A lone phenylalanine on a strand, surrounded by loops rich in prolines and basic side chains, marks this site on a PNK FHA domain-containing protein from Euteleostomi.

Target sequence: MPGFELEQVDGVGGSGSPIHLPDGETVLGRGPFLGVNDKRVSRNHSILENHNGQLRLKPTHLNPCFIQTNIVASPQPLEKDQWHCLKEGDIFSLMPGKYVYRVRLKEEDQTLR

The starting design, a 66-residue minibinder: MPKLTKEELQRVRYRIYKAIFEGDERLARRLIKLVRAHGYTKMADFLENNLEKDAKAAAEGRSLDD

Predicted starting complex, target first:
Amino acid sequence: MPGFELEQVDGVGGSGSPIHLPDGETVLGRGPFLGVNDKRVSRNHSILENHNGQLRLKPTHLNPCFIQTNIVASPQPLEKDQWHCLKEGDIFSLMPGKYVYRVRLKEEDQTLR
Amino acid sequence: MPKLTKEELQRVRYRIYKAIFEGDERLARRLIKLVRAHGYTKMADFLENNLEKDAKAAAEGRSLDD
Repeated sequence: MPGFELEQVDGVGGSGSPIHLPDGETVLGRGPFLGVNDKRVSRNHSILENHNGQLRLKPTHLNPCFIQTNIVASPQPLEKDQWHCLKEGDIFSLMPGKYVYRVRLKEEDQTLR
Repeated sequence: MPKLTKEELQRVRYRIYKAIFEGDERLARRLIKLVRAHGYTKMADFLENNLEKDAKAAAEGRSLDD
């Protein structure tokens, strides 16, 4: 099953290390996992789920998540309580223009014989 | 009023949430009124509720989790 990481790209939190995502469900929000302390971000802001190698995001709070296809595209707010598929290179954020993350797929290095 | 395109609607939704997060209540209400005028009544009701809850939490000095 492929793994995933988050790369923070909004410049506010800067050049931090990639954030490794465990298999299954991960609750995203205010707290130590993302290092987010903003009161506008809920402790239970959304759920990321790695389901059979497919990453998907479900916003779970009144304050939404936002998605964009690349860093220059206009962000679009997601619907609460609906799953949205994410793929390599997709970008989501927890606030307009803040706490912005790019999805990175982790690949195994395989030597062909 | 004519319906907004999908792209226009999503941009207005984004602007509304941005105004709410920045505490710009007057802009948020103006944009919600615009959305309502275009016939998106249920969406406007939802956004107004979000604005009211956010404003109440801010007035009480707490997060929306509290």

Every structure and outcome here reflects how a computer model sees the interface, and none comes from an experiment. Each mutant is made from, and compared with, the best design so far, called the template. All swaps are in the binder, which meets the target through helix 1, helix 3 and a C-terminal loop.

## Mutant 1: Arg13 and Lys18

In helix 1, Arg13 hydrogen-bonds to the backbone of target Pro77 and forms a salt bridge with Glu79, while Lys18 rests on target Pro96. What happens with glutamine in place of Arg13 and isoleucine in place of Lys18?

Prediction: Computed binding goes down sharply, and the binder cannot be placed reliably. Glutamine's inability to form the salt bridge is a plausible cause, though either swap could contribute.

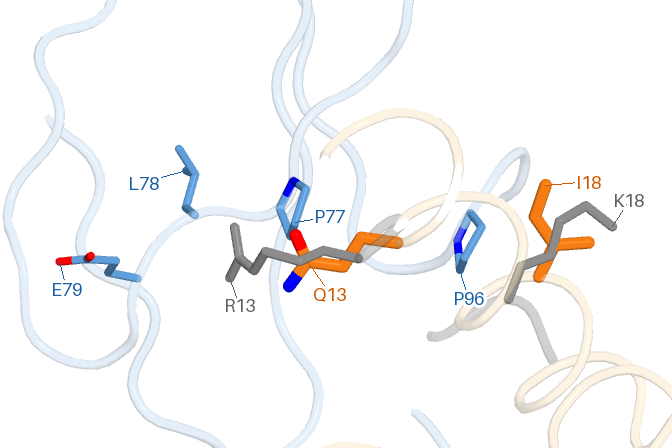
Glutamine in place of Arg13 and isoleucine in place of Lys18 (old side chains gray, new orange), with target Pro77, Glu79 and Pro96 (blue). Only one of the repeated predictions is pictured each time, with dashes for its possible hydrogen bonds; the text goes by what most predictions agree on, which may be fewer bonds.

## Mutant 2: Tyr17 and Asp65

Tyr17, in helix 1, lies against target Pro64, Phe66 and Pro77. The loop's Asp65 pairs with target Arg30 and hydrogen-bonds to Ser42 and the Arg43 backbone. How do phenylalanine in place of Tyr17 and leucine in place of Asp65 fare?

Prediction: The mutant scores far below the template, with no dependable structure. Phenylalanine keeps the ring, so suspicion falls more on leucine, which cannot reproduce aspartate's polar bonds.

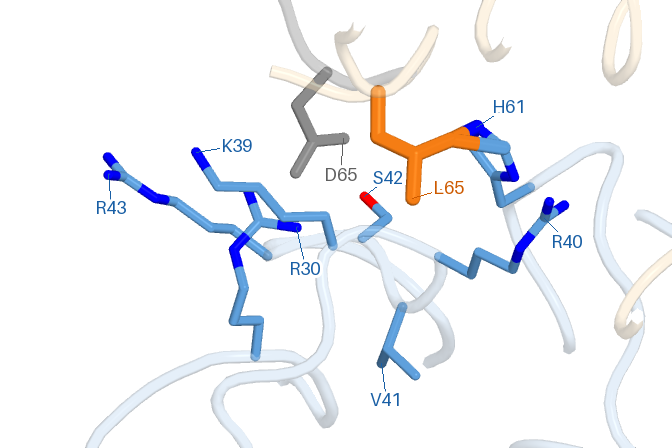
Leucine in place of Asp65, with target Arg30, Ser42 and Arg43.

## Mutant 3: Arg13 and Tyr17

Arg13 and Tyr17, a helical turn apart, both touch target Pro77. What follows from asparagine in place of Arg13 and valine in place of Tyr17?

Prediction: The pair is expected to hurt greatly, and the binder's position becomes uncertain. These shorter side chains probably fail to reach target Glu79 and cover the surface around Phe66.

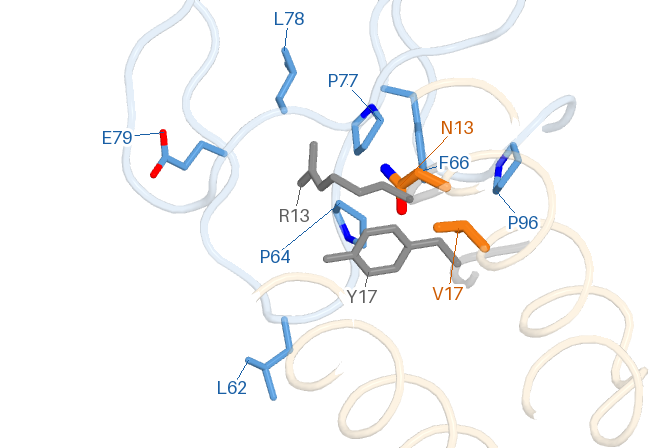
Asparagine in place of Arg13 and valine in place of Tyr17, with target Phe66, Pro77 and Glu79.

## Mutant 4: Tyr14 and Phe21

From helix 1, Tyr14 covers target Phe66, Pro75 and Pro96. Phe21 meets target Asn63, Phe66, Met95 and Pro96, its backbone hydrogen-bonding to Arg40. What about leucine in place of Tyr14 and glutamine in place of Phe21?

Prediction: The calculation disfavors them. Leucine keeps tyrosine's partners and binder Leu64 gains target Arg40, but glutamine retains only Met95. A polar amide likely fills this largely hydrophobic patch poorly.

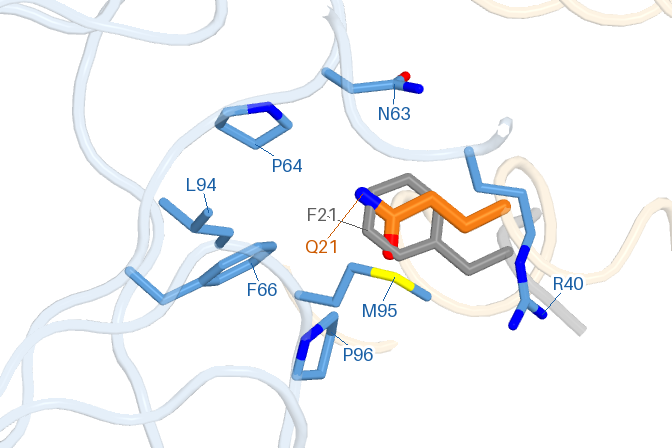
Glutamine in place of Phe21, with target Arg40, Phe66, Met95 and Pro96.

## Mutant 5: Tyr14 and Tyr17

Both of these helix 1 tyrosines press on target Phe66. What is the effect of tryptophan in place of Tyr14 and histidine in place of Tyr17?

Prediction: The swaps are predicted to diminish binding. The new contacts are too uncertain to read, but tryptophan may crowd its position, or the smaller, more polar histidine may cover too little.

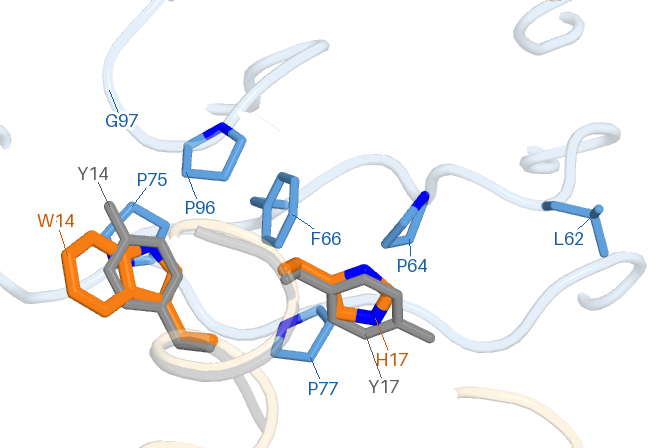
Tryptophan in place of Tyr14 and histidine in place of Tyr17, with target Phe66, Pro75 and Pro77.

## Mutant 6: Phe46 and Leu64

Phe46, in helix 3, touches target Leu62, and the loop's Leu64 touches target His61. What comes of tyrosine in place of Phe46 and isoleucine in place of Leu64?

Prediction: Computed binding goes up greatly, and this mutant becomes the template. Tyr46 stays on target Leu62. Ile64 keeps target His61 and adds Arg40, Ser42 and a backbone-to-backbone hydrogen bond with Lys39. Binder Asp54 gains a hydrogen bond to target Asn63, while binder Asn50 loses one to the Leu62 backbone. Isoleucine, branched close to the main chain, may hold the loop in an extended shape that fits the target, although neither swap is tested alone.

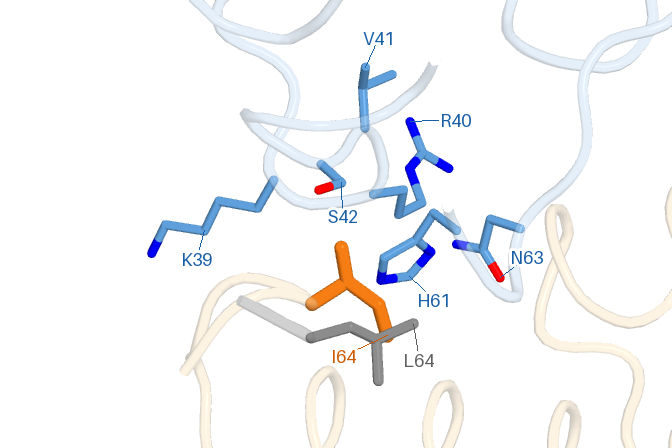
Isoleucine in place of Leu64, with target Lys39, Arg40, Ser42 and His61.

## Mutant 7: Asn50 and Arg62

Asn50, in helix 3, contacts target Leu62 and now hydrogen-bonds to Asn63. The binder's loop residue Arg62 only grazes target Lys39. How do tryptophan in place of Asn50 and histidine in place of Arg62 compare?

Prediction: They are strongly disfavored, and no trustworthy arrangement emerges. Since Arg62 makes so little contact, the likelier problem is tryptophan's bulk between helix 3 and the target.

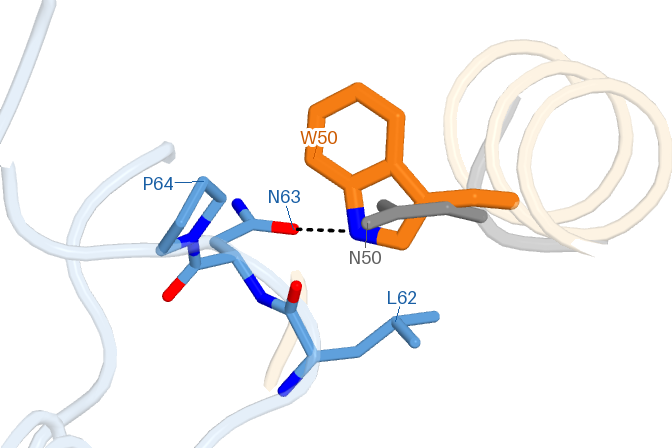
Tryptophan in place of Asn50, with target Leu62, Asn63 and Pro64.

## Mutant 8: Asn50 and Asp54

Both of these helix 3 residues hydrogen-bond to target Asn63. What happens with alanine in place of Asn50 and asparagine in place of Asp54?

Prediction: The pair is predicted to boost binding, and both swaps join the template. Ala50 gives up the hydrogen bond but still touches target Leu62, and Asn54 keeps its bond to Asn63. Binder Phe21 regains contact with target Asn63 and Phe66. A small residue at 50 may let the helices settle closer, though the neutral amide at 54 could matter too.

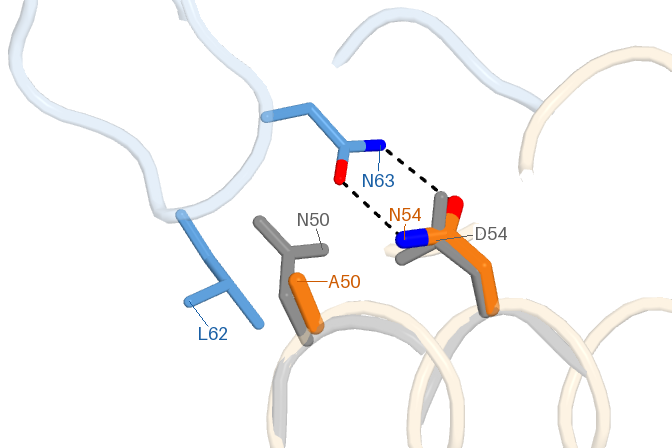
Alanine in place of Asn50 and asparagine in place of Asp54, with target Leu62 and Asn63.

## Mutant 9: Met1 and Asn49

Met1, at the N-terminus, has no lasting target contact, and Asn49 in helix 3 just brushes target Leu62. What do leucine in place of Met1 and lysine in place of Asn49 do?

Prediction: Computed binding is about level, so the template stays. Lys49 leans on target Leu62, but that extra contact apparently adds little.

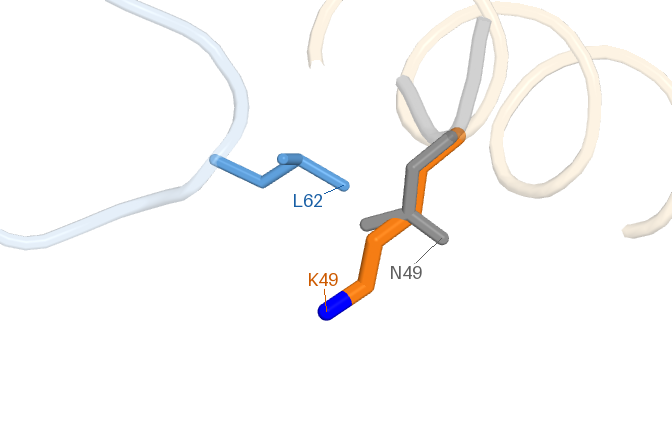
Lysine in place of Asn49, with target Leu62.

## Mutant 10: Glu7 and Leu34

Neither Glu7 in helix 1 nor Leu34 in helix 2 consistently reaches the target. What about alanine in place of Glu7 and lysine in place of Leu34?

Prediction: The mutant scores alongside the template and is not kept. Binder Asp65 loses its packing against target Arg43, but both new residues remain off the interface, which probably explains the tolerance.

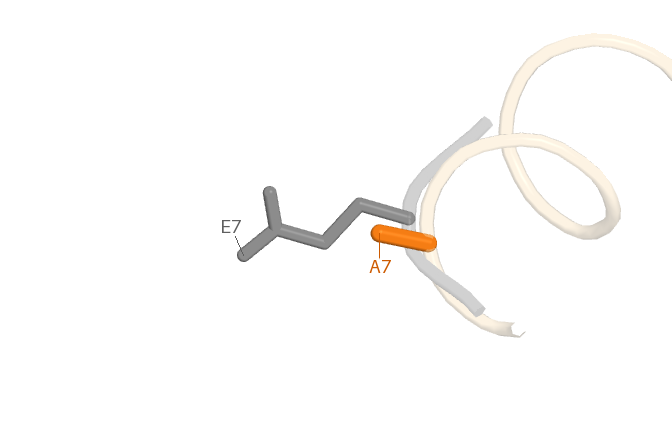
Alanine in place of Glu7, with no target residue near enough to draw.

## Mutant 11: Tyr17 and Lys18

In helix 1, Tyr17 spans target Pro64, Phe66 and Pro77, and Lys18 meets target Pro96. How does leucine in place of each fare?

Prediction: Computed binding goes down steeply. The leucines keep the same partners, and binder Tyr46 gains target Lys80 and a hydrogen bond to the Leu62 backbone. Binder Gln10 and Phe21 lose their packing against target Gln76 and Arg40, respectively. These shifts hardly explain so large a fall; perhaps leucine cannot match a broad aromatic face lying against proline rings.

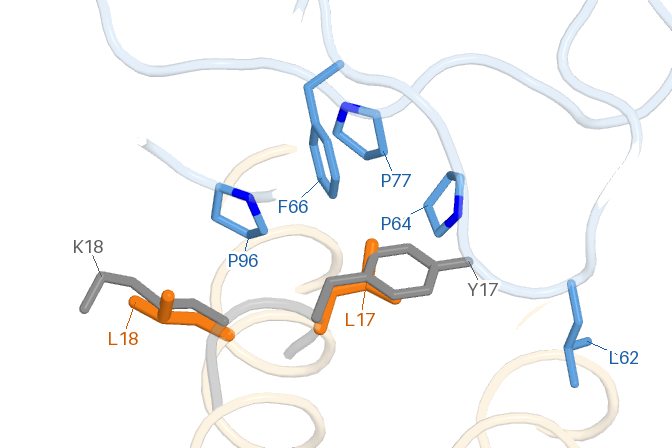
Leucines in place of Tyr17 and Lys18, with target Pro64, Phe66, Pro77 and Pro96.

## Mutant 12: Tyr46 and Ala50

Both residues sit against target Leu62 from helix 3. What results from phenylalanine in place of both Tyr46 and Ala50?

Prediction: This is expected to hurt. Both rings touch target Leu62, and Phe50 adds Asn63. However, binder Lys53 leaves Leu62, Phe21 trades target Phe66 for Pro64, and Arg13 loses its hydrogen bond to target Pro77. As with tryptophan, bulk at 50 may displace the binder, though the missing hydroxyl at 46 could contribute.

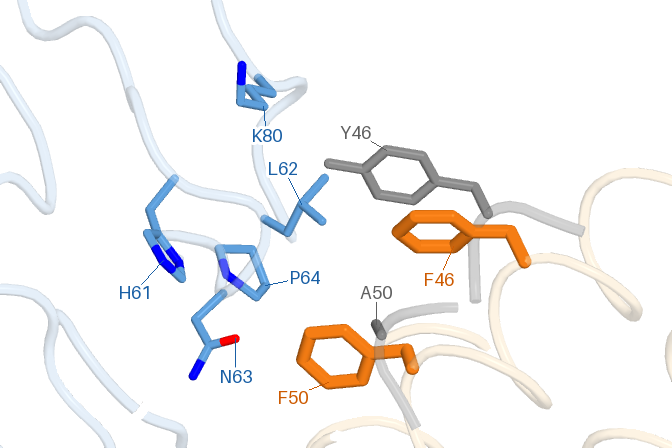
Phenylalanines in place of Tyr46 and Ala50, with target Leu62, Asn63 and Lys80.

## Mutant 13: Arg13 and Ile64

Arg13 ties helix 1 to target Pro77 and Glu79, while Ile64 ties the loop to target Lys39, Arg40, Ser42 and His61. What does glutamate in place of each do?

Prediction: The mutant scores far below the template. Glu13 merely rests on target Pro77, and Glu64 scarcely reaches target Lys39. Binder Asp65 loses packing against target Arg43, although Gln10 gains a hydrogen bond to target Gln76. Repulsion from Glu79 and the loss of isoleucine's nonpolar fit are both plausible causes.

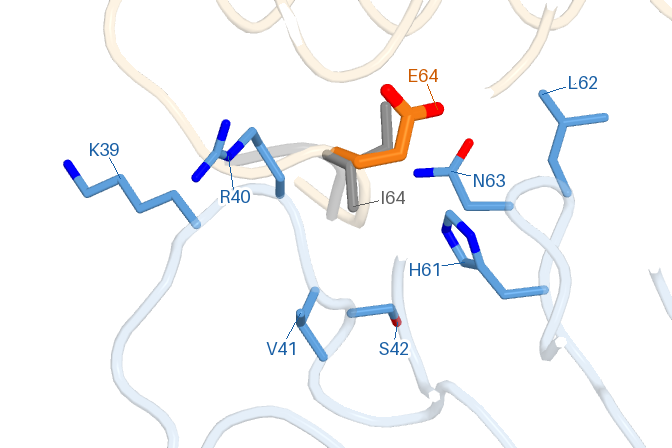
Glutamate in place of Ile64, with target Lys39, Arg40, Ser42 and His61.

## Mutant 14: Asn54 and Ser63

Asn54, in helix 3, hydrogen-bonds to target Asn63. The binder's loop residue Ser63 hydrogen-bonds to target Arg30 and touches Lys39. What follows from serine in place of Asn54 and aspartate in place of Ser63?

Prediction: Computed binding goes down. Asp63 forms a salt bridge with target Arg30 and keeps Lys39, but Ser54 finds no stable partner. Serine is probably too short to reach Asn63, and the new charge pair may not compensate.

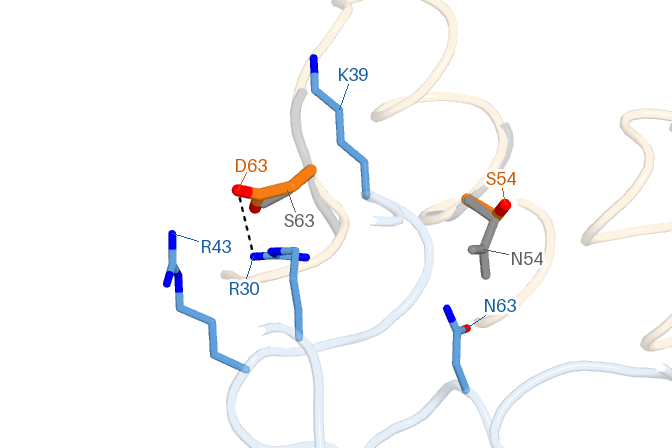
Serine in place of Asn54 and aspartate in place of Ser63, with target Arg30, Lys39 and Asn63.

## Mutant 15: Ile16 and Ala37

Ile16 in helix 1 and Ala37 in helix 2 lack regular target partners. What happens with threonine in place of Ile16 and glutamate in place of Ala37?

Prediction: Predicted binding is essentially unchanged, and the template stands. Neither new residue engages the target, so their added polarity presumably matters little to the interface.

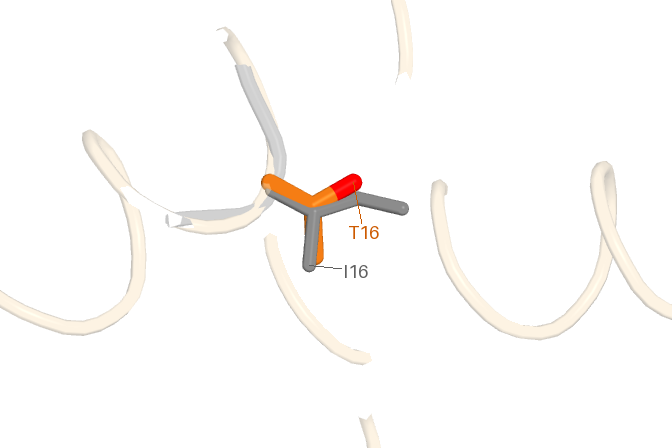
Threonine in place of Ile16, with no target residue within drawing range.

## Mutant 16: Lys18 and Ala50

Lys18 meets target Pro96 from helix 1, and Ala50 meets target Leu62 from helix 3. How do threonine in place of Lys18 and valine in place of Ala50 fare?

Prediction: The calculation has no clear preference, so neither is carried forward. Both contacts persist, while binder Phe21 shifts its packing from target Arg40 and Phe66 to Pro64. Valine seems small enough to fit, and lysine's charge appears dispensable.

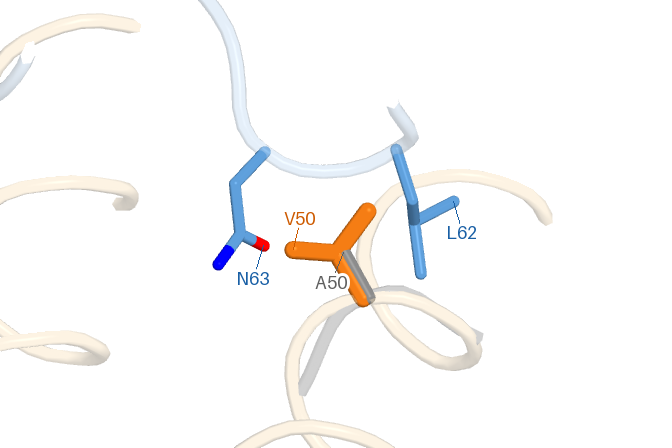
Valine in place of Ala50, with target Leu62 and Asn63.

## Mutant 17: Tyr17 and Lys18

Together these helix 1 neighbors cover target Pro64, Phe66, Pro77 and Pro96. What about tryptophan in place of Tyr17 and valine in place of Lys18?

Prediction: The mutant scores roughly even with the template, which is retained. Those contacts all survive, Trp17 adds target Asn63, and binder Tyr46 hydrogen-bonds to the backbone of target Leu62. The contrast with the two leucines suggests that a large aromatic face suits position 17.

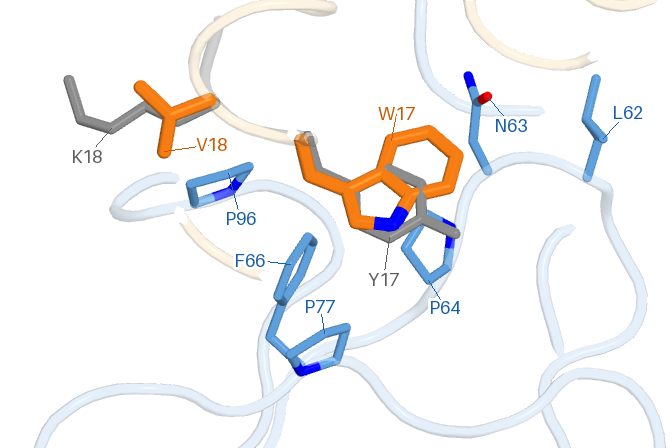
Tryptophan in place of Tyr17 and valine in place of Lys18, with target Pro64, Phe66, Pro77 and Pro96.

## What this target wants

The best design is mutant 8, which carries Tyr46, Ala50, Asn54 and Ile64. It scores far above the starting design, with a confidently modelled interface.

Its sequence: MPKLTKEELQRVRYRIYKAIFEGDERLARRLIKLVRAHGYTKMADYLENALEKNAKAAAEGRSIDD

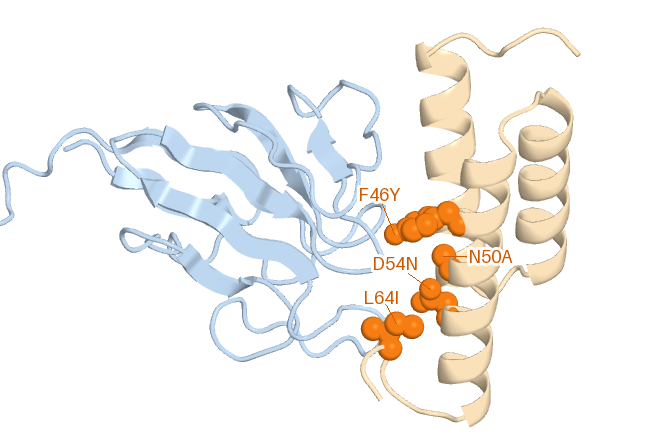
The final complex, with the target pale blue, the binder pale orange and side chains that differ from the start as orange spheres.

Because the swaps come in pairs, preferences at single positions are inferences. On helix 1, the predictions favor broad aromatic rings over target Phe66 and its surrounding prolines: Tyr14, Phe21, and tyrosine or tryptophan at 17. They also favor a long, positive Arg13 reaching target Glu79. Position 18 is more permissive, accepting threonine or valine.

On helix 3, they favor Tyr46 and a small residue at 50, alanine or valine, against target Leu62, with Asn54 reaching target Asn63. In the loop, they favor the branched, nonpolar Ile64 beside target His61, and the acidic Asp65 among target Arg30, Ser42 and Arg43. Swaps away from the interface make little computed difference.

The predictions argue against bulky rings at 50, smaller side chains at 17, a polar residue at 21, a shortened side chain at 54, and losing the native charge at 13 or 65. Nor does the target's basic patch reward every acid: the mutants that add one at binder position 63 or 64 both score below their template.